# An antibody Fv against an arginine-rich face of a VapC toxin

The surface this binder covers is a patchwork of helices and loops, where the two ends of the target chain lie close together and arginines are scattered among nonpolar side chains. The target is a VapC family toxin, or possibly one domain of it, from a type II toxin-antitoxin system in Nevskiaceae. All structures and outcomes here come from computer prediction, so real binding may differ.

Target sequence: MAVAVVDCSAFIACTLPDERPPPALPQALARVDFVVPALWPTEVANALWVALRKGRADDITLEVARRSLRSRTIEIEPSSIDRSLGDTLALAQRHQLTVYDASYLELALRRRIPLATLDEALAAAAAKVGVARL

Starting Fv: VH: QVQLQQSAAELARPGASVKMSCKASGYTFTNYTMHWVKQRPGQGLEWIGYIWAGFDLTEYNQNFKDKTTLTADKSSSTAYMQLNSLTSEDSAVYYCARIDDDYDLVYWGQGTLVTVSA VL: DIVLTQSPASLAVSLGQRATISCRASESLLILSKYRLNWFQQTPGQPPKLLIYGVSNLQSGVPARFSGSGSGTDFSLNIHPMEEDDTAMYFCQQSSFLPYTFGGGTKLEIK

Modelled complex:
Amino acid sequence: MAVAVVDCSAFIACTLPDERPPPALPQALARVDFVVPALWPTEVANALWVALRKGRADDITLEVARRSLRSRTIEIEPSSIDRSLGDTLALAQRHQLTVYDASYLELALRRRIPLATLDEALAAAAAKVGVARL
Amino acid sequence: QVQLQQSAAELARPGASVKMSCKASGYTFTNYTMHWVKQRPGQGLEWIGYIWAGFDLTEYNQNFKDKTTLTADKSSSTAYMQLNSLTSEDSAVYYCARIDDDYDLVYWGQGTLVTVSA
Amino acid sequence: DIVLTQSPASLAVSLGQRATISCRASESLLILSKYRLNWFQQTPGQPPKLLIYGVSNLQSGVPARFSGSGSGTDFSLNIHPMEEDDTAMYFCQQSSFLPYTFGGGTKLEIK
Repeated sequence: MAVAVVDCSAFIACTLPDERPPPALPQALARVDFVVPALWPTEVANALWVALRKGRADDITLEVARRSLRSRTIEIEPSSIDRSLGDTLALAQRHQLTVYDASYLELALRRRIPLATLDEALAAAAAKVGVARL
Repeated sequence: QVQLQQSAAELARPGASVKMSCKASGYTFTNYTMHWVKQRPGQGLEWIGYIWAGFDLTEYNQNFKDKTTLTADKSSSTAYMQLNSLTSEDSAVYYCARIDDDYDLVYWGQGTLVTVSA
Repeated sequence: DIVLTQSPASLAVSLGQRATISCRASESLLILSKYRLNWFQQTPGQPPKLLIYGVSNLQSGVPARFSGSGSGTDFSLNIHPMEEDDTAMYFCQQSSFLPYTFGGGTKLEIK
């Protein structure tokens, strides 16, 4: 199975019932296993919790999300102080990204795999460095 | 062994379109991006863009996005490039090239010569 | 777009001597702690052939008389000793950022 880096925004857009992701994105995510930085599980959990508090999601939404995640392999890259303060920070500075967004970019670039994101600043940086947008 | 076999030379008139091919063998076609490079006679090289057939993703050099269309046929492991609205500036050799695992353009086709004459 | 400026445009070198070709980038090529600056050789009627990748690494099958060096924005290709088969066009190329770009080329000949 092919692999891609999938940021929180792309996953959440395909999971919450009130989202309108680009039509091809849910199909693309269904065909890949995920490679994600260590912060990703916390970001997803927080995004789902915020949606629950605001009434955009319920327990059915959570079960759909859990089933979606169980249907694939999710490789979580360990964090590294050296990587975070080195290449990731350098990408953040050069492309004016948060360090969190730069961690997705660094991972996709190092692993040479596509990046799925709905964040336009992150997508623009990916285009500049040759990371294909899923 | 990786091989890229390009289609034969094209002779075309201004305003026409041409579509050339690059047939790949010796590797899993969908696992690597296929790049295209232009070289005018006696001049340097220009990167046109790539296609990643496994994801149906394309990326174009801005200078070529209105001139070129990159496509692929996964069942035949063949990449295609179409040049539209030809002018004398499009007369060149066009190469397909595949990256290696380190994103370096290692494998090159033999080139397709396009000649545009009035 | 990153502009790569090669110098000289043409160079004639006696057999056995050293040939040096320079490539300057309009901005730093540093990405993930590496410079993705490559050197290609091209003889007439042939596609470009990768000689050096990542500044200083010899591509498989390339003779040890080819070497590369540099960092930041300034890079060079050295050929020593110069041999008859080295008569060709040489291009630097960067793949750190899209669009990939090539230098204008250097024609190398035997003096």

Numbering runs sequentially along each chain, without an antibody numbering scheme. At the start, CDR-H2 of VH covers the target's Ala2, Pro114 and final few residues, while CDR-H3 meets Arg112. In VL, CDR-L1 lies across the helices bearing Asp87, Arg94 and Leu109, and CDR-L3 reaches Lys128 through Gly130. Each variant is compared with the baseline, the best design up to that point.

## The VL loops and CDR-H3

The first variant is VL L32S + F97G. Leu32 rests against the target's Asp87, Leu109 and Arg110, and Phe97 against its Arg94 and Val129. Next to the baseline, this variant is predicted to bind far worse, and it has no reliable bound position. Stripping away so much nonpolar surface probably leaves VL poorly seated, though the two mutations cannot be judged separately.

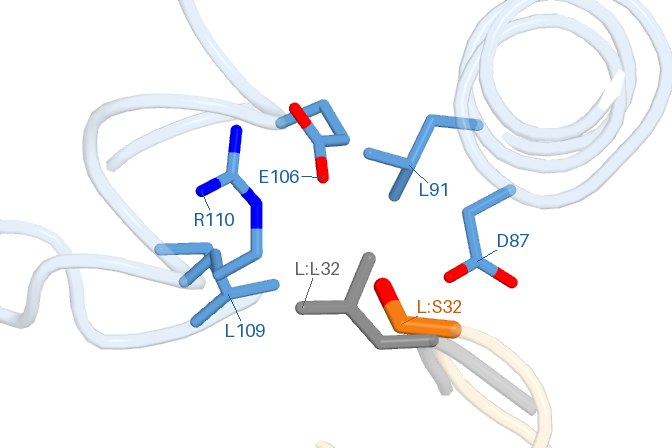
VL L32S overlaid on the earlier design's pose near target Asp87, Leu109 and Arg110, with the old side chain gray, the new one orange and target residues blue. These views use one predicted model apiece and draw its polar contacts as dashes; the text goes by what most predictions agree on, which may be fewer bonds.

Next, the binder is altered by VH Y103S, replacing a tyrosine that leans on the target's Arg112. Its predicted grip is thereby tightened, and Y103S enters the baseline. Ser103 makes no lasting contact, and neighboring VH Asp102 loses its salt bridge to Arg112. These losses do not explain the gain, though the smaller residue may let the loop settle more easily.

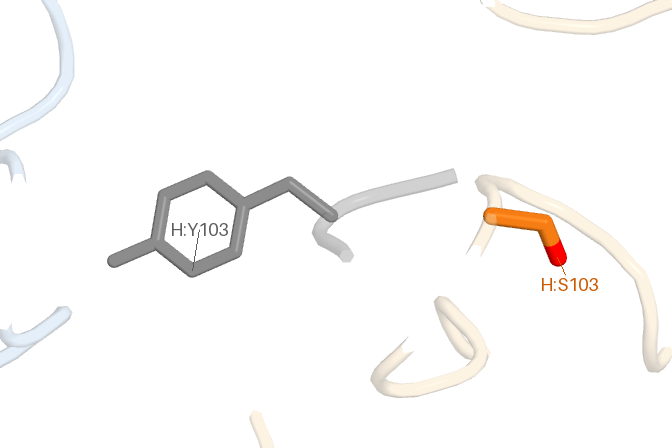
VH Y103S, with the old binder overlaid on the new pose and no target residue near enough to draw.

## CDR-H2 and the target's chain ends

VH Phe55 nestles among the target's Ala2, Pro114 and Leu134. As a result of F55S, computed affinity decreases sharply. The complex has no dependable pose, suggesting that a small polar side chain cannot stand in for a ring on this nonpolar patch.

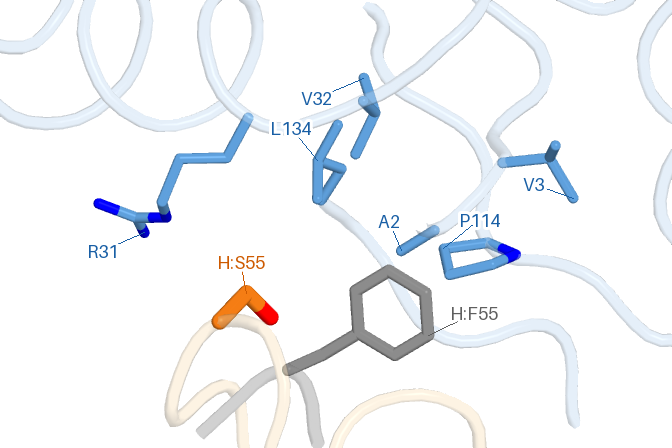
VH F55S beside target Ala2, Val3, Pro114 and Leu134.

VH F55G removes that same side chain altogether. When you put it into the binder, predicted affinity for the target falls steeply, again without a convincing pose. Glycine adds backbone flexibility too, but the simplest reading of both variants is that the ring anchors CDR-H2.

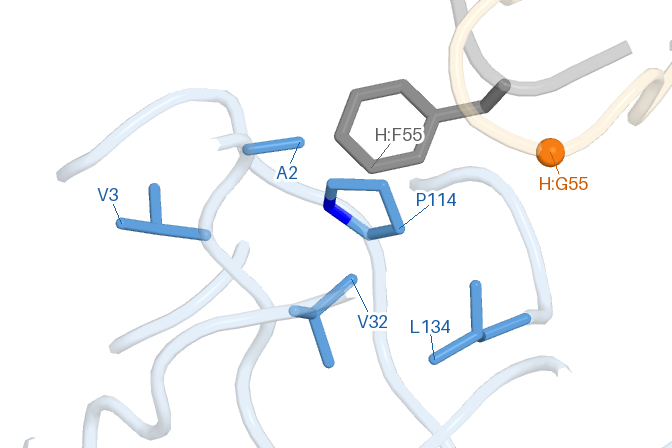
VH F55G beside target Ala2, Pro114 and Leu134.

## The leucines of CDR-H2 and CDR-L1

VH L57Y + VL L32Y swaps two leucines for tyrosines. VH Leu57 touches the target's Pro114, Arg133 and Leu134, while VL Leu32 sits against Asp87, Leu109 and Arg110. The pair seems to diminish modelled affinity greatly, and no clear binding mode emerges. Either ring could be crowding its site.

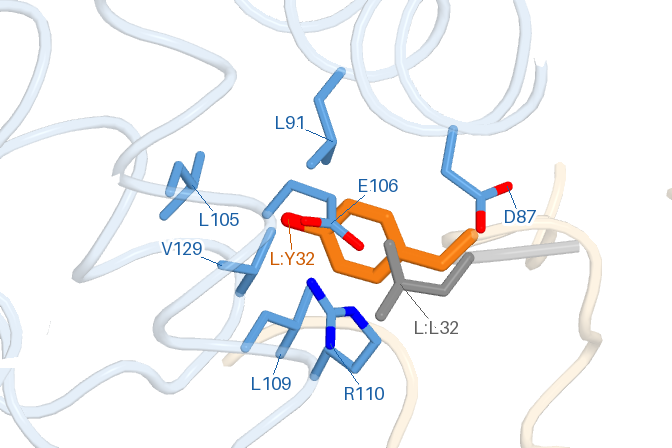
VL L32Y overlaid on the earlier design's pose, among target Asp87, Leu91, Leu109 and Arg110.

VL I31V + L32F trims Ile31, which touches the target's Leu109, and enlarges Leu32 next door. The variant is expected to bind far worse than the baseline, and its placement is uncertain. Phenylalanine keeps position 32 hydrophobic, so shape may matter as well as greasiness, although the shorter residue at 31 could also contribute.

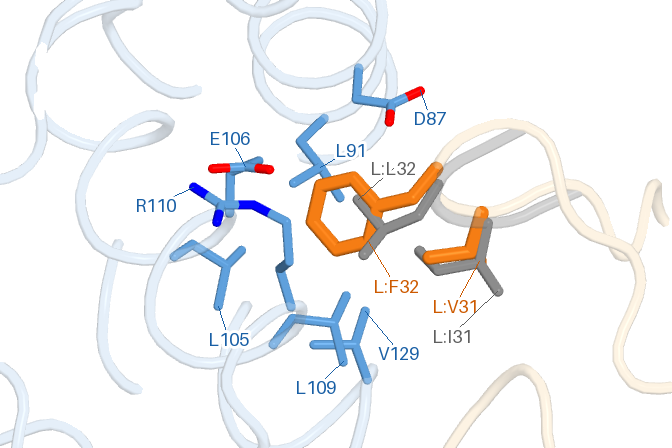
VL I31V + L32F overlaid on the earlier design's pose, near target Asp87, Leu91, Leu109 and Val129.

VL L30F changes a leucine that only grazes the target's Arg94. The binder's modelled grip is loosened. Phe30 also just brushes Arg94, while VL Ile31 gains contact with the target's Leu91 and Val129. The contacts offer no explanation for the decline, and the baseline stays as it is.

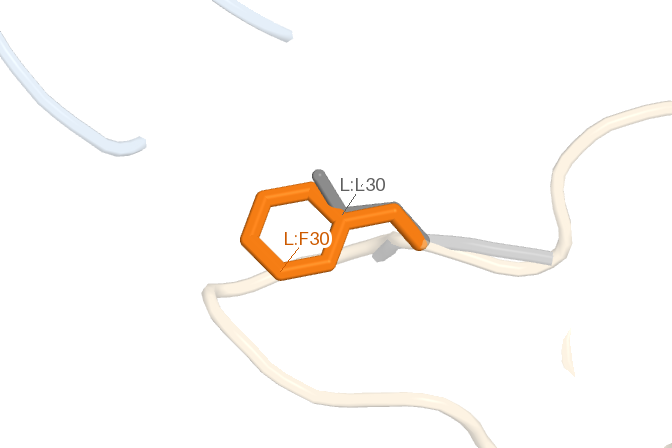
VL L30F, with no target residue close enough to show.

## Along the target's backbone

VH F55Y + VL L98H alters both chains. VH Phe55 lies on the patch formed by Ala2, Pro114 and Leu134. VL Leu98 touches the target's Gly130 and shares a backbone-to-backbone hydrogen bond with Lys128. As a result of the pair, predicted affinity increases greatly, and both mutations join Y103S in the baseline.

Tyr55 keeps Ala2 and Pro114, lets go of Leu134, and forms a hydrogen bond to the backbone of the target's Val3. His98 repeats the leucine's contacts. Elsewhere in VL, the Leu30 backbone gains a hydrogen bond to Arg94, and Ile31 reaches Val129. The tyrosine is a plausible source of the gain, since it keeps the ring and adds a polar tether, but its share cannot be separated from the histidine's.

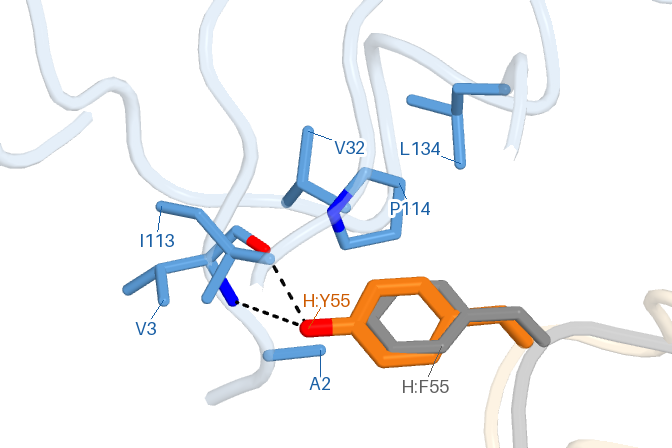
VH F55Y beside target Ala2, Val3, Pro114 and Leu134.

## CDR-L1 and the target's helices

VL L30E puts a negative charge on the residue whose backbone now bonds to Arg94. With it in the binder, computed affinity roughly holds, and the baseline keeps leucine. Glu30 makes the same backbone bond and no salt bridge. Any side chain can in principle supply that backbone atom, which may be why the charge adds nothing.

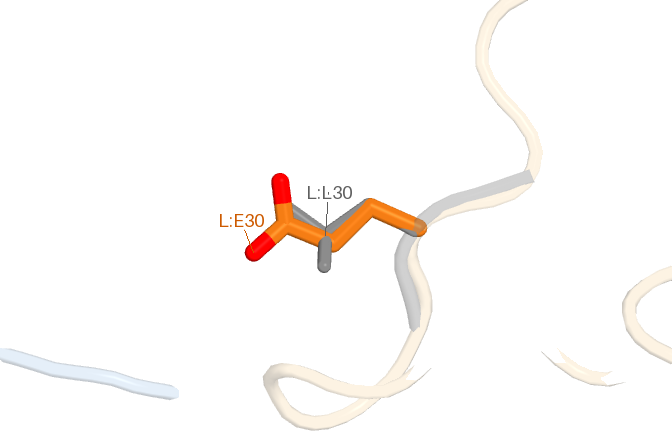
VL L30E, with no target residue within drawing range.

VL L32Y now comes on its own. In this baseline, Leu32 touches the target's Asp87, Leu91, Leu109 and Arg110. The mutation seems to diminish predicted affinity severely, leaving no trustworthy pose. Here position 32 alone is responsible, probably because a long, rigid ring cannot fit where a branched leucine does.

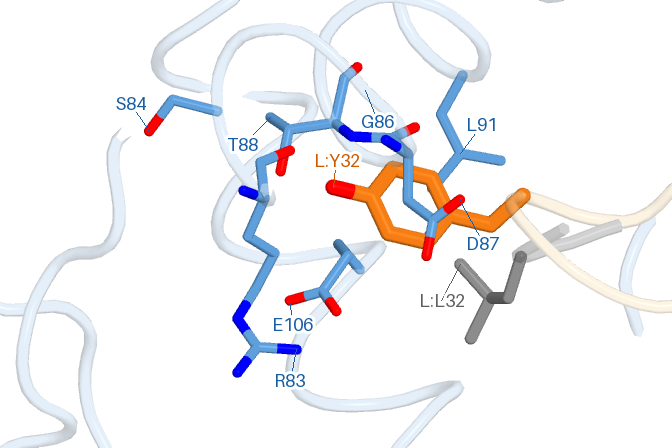
VL L32Y overlaid on the earlier design's pose, near target Asp87, Thr88, Leu91 and Glu106.

VL L32F + S96Y replaces that same leucine along with Ser96, which makes only glancing contact with the target's Val129. Next to the baseline, the variant is predicted to bind far worse and finds no settled orientation. This fits a site that rejects rings at position 32, although the added bulk at 96 could hurt too.

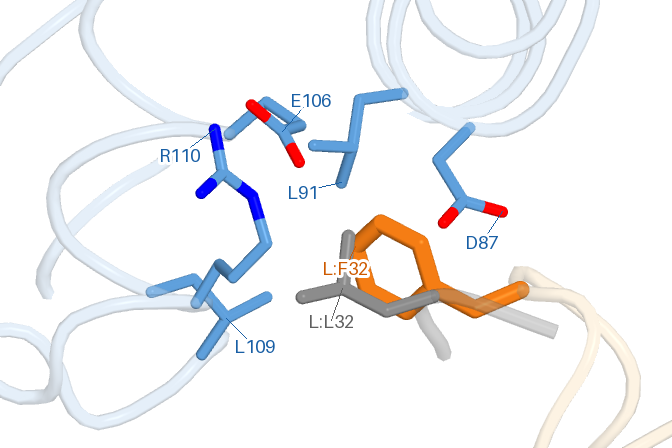
VL L32F near target Asp87, Leu91, Leu109 and Arg110.

## Around Arg112 and Pro114

VH D104N removes a charge from a CDR-H3 residue with no persistent target contact. The binder's expected grip stays about as it was, and the mutation is not kept. Asn104 stays clear of the target too, while VH Asp102 regains its salt bridge to Arg112. As with Y103S, the outcome does not follow that bridge, so it may contribute little.

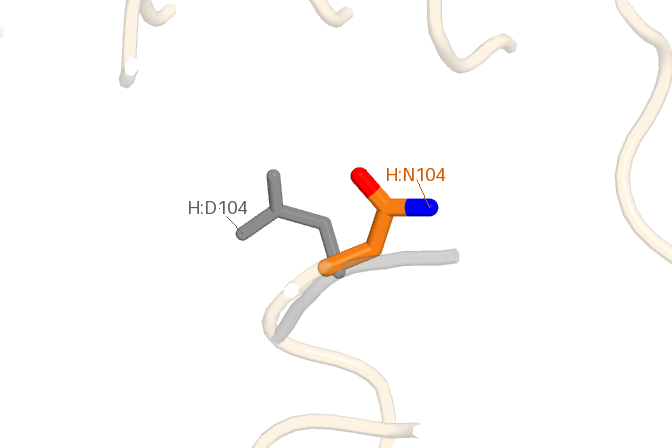
VH D104N, with no target residue near enough to appear.

VH W52Y + VL L32H changes the tryptophan lying against the target's Pro114 and the leucine between Asp87, Leu91, Leu109 and Arg110. Modelled affinity decreases dramatically, and the binder cannot be placed with confidence. Histidine is another flat ring at position 32, and a polar one. That could be enough to explain the loss, so the variant says little about Trp52.

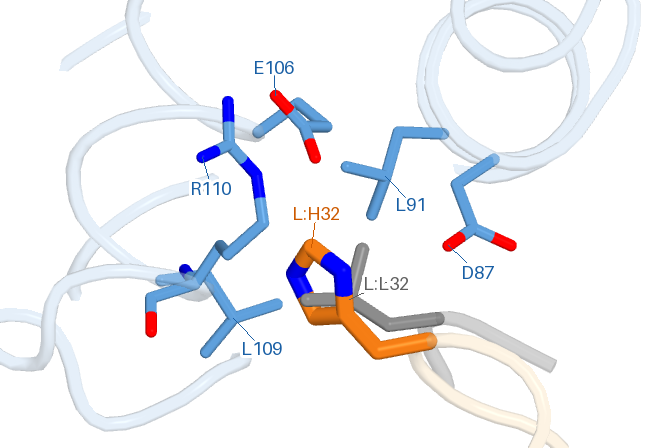
VL L32H near target Asp87, Leu91, Glu106, Leu109 and Arg110.

## CDR-H2 and the remaining VL loops

VH Y55F + VL H98R revisits two positions. Tyr55 touches Ala2 and Pro114 and bonds to the Val3 backbone, while His98 touches Gly130 and pairs its backbone with that of Lys128. When you put both mutations into the binder, predicted affinity falls a long way.

Phe55 recovers Leu134 but loses the Val3 bond. Arg98 keeps the histidine's contacts, spreads over Ala127 and Lys128, and adds a hydrogen bond to the Gly130 backbone. The missing hydroxyl is a natural suspect, but extra positive charge beside a basic surface could also be costly.

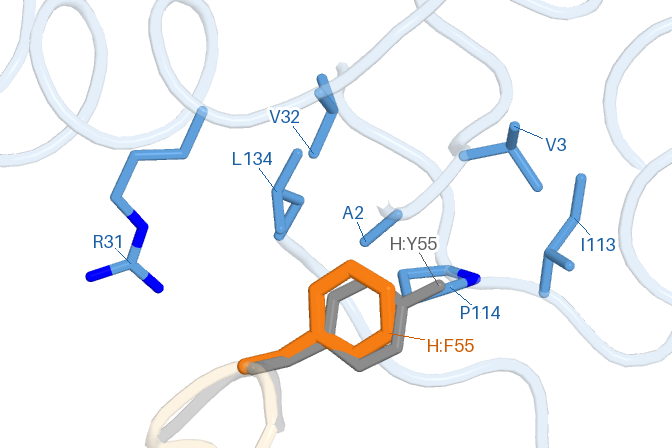
VH Y55F beside target Ala2, Val3, Pro114 and Leu134.

VL V55A + Y100Q shrinks one residue in CDR-L2 and another in CDR-L3, neither in steady contact with the target. The pair seems to enhance computed affinity, and it becomes part of the baseline. Neither new side chain engages the target, so any benefit is presumably indirect, perhaps through loop shape or the way VL sits against VH.

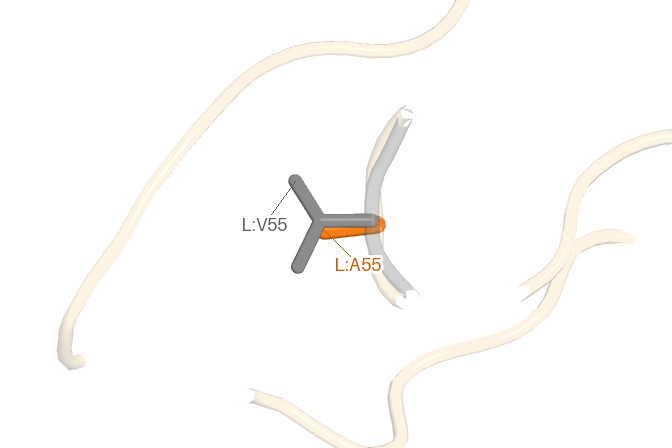
VL V55A, with no target residue close enough to include.

## The whole interface

The best design overall carries VH F55Y + Y103S and VL V55A + L98H + Y100Q. It is predicted to bind far better than the starting Fv, with a confidently modelled interface that includes salt bridges from VH Asp56 to the target's Arg31 and from VH Asp102 to its Arg112.

Final Fv: VH: QVQLQQSAAELARPGASVKMSCKASGYTFTNYTMHWVKQRPGQGLEWIGYIWAGYDLTEYNQNFKDKTTLTADKSSSTAYMQLNSLTSEDSAVYYCARIDDDSDLVYWGQGTLVTVSA VL: DIVLTQSPASLAVSLGQRATISCRASESLLILSKYRLNWFQQTPGQPPKLLIYGASNLQSGVPARFSGSGSGTDFSLNIHPMEEDDTAMYFCQQSSFHPQTFGGGTKLEIK

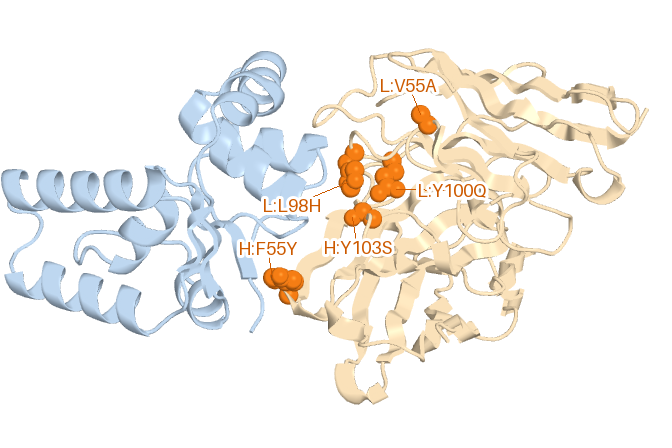
The final complex, with the target pale blue, the binder pale orange and the side chains that differ from the start as orange spheres.

The predictions favor an aromatic ring at VH 55, against the target's Ala2 and Pro114. The best designs use tyrosine there, bonded to the Val3 backbone, together with histidine at VL 98. They also favor leucine at VL 32, where every variant with a replacement fares far worse. VH Trp52 and Leu57 and VL Ile31 and Phe97 supply further nonpolar contact, while VL Glu27 pairs with Arg94 and VL Ser33 bonds to Asp87, though none of these is tested alone.

Away from those anchors, the predictions prefer smaller residues: serine at VH 103, and the pairing of alanine at VL 55 with glutamine at VL 100. They argue against tiny residues at VH 55, rings at VL 32, phenylalanine at VL 30, and combining VH Phe55 with VL Arg98. Despite the target's many arginines, neither an added acid at VL 30 nor a restored salt bridge to Arg112 brings a predicted gain, so a close fit on the nonpolar patches looks like the first priority.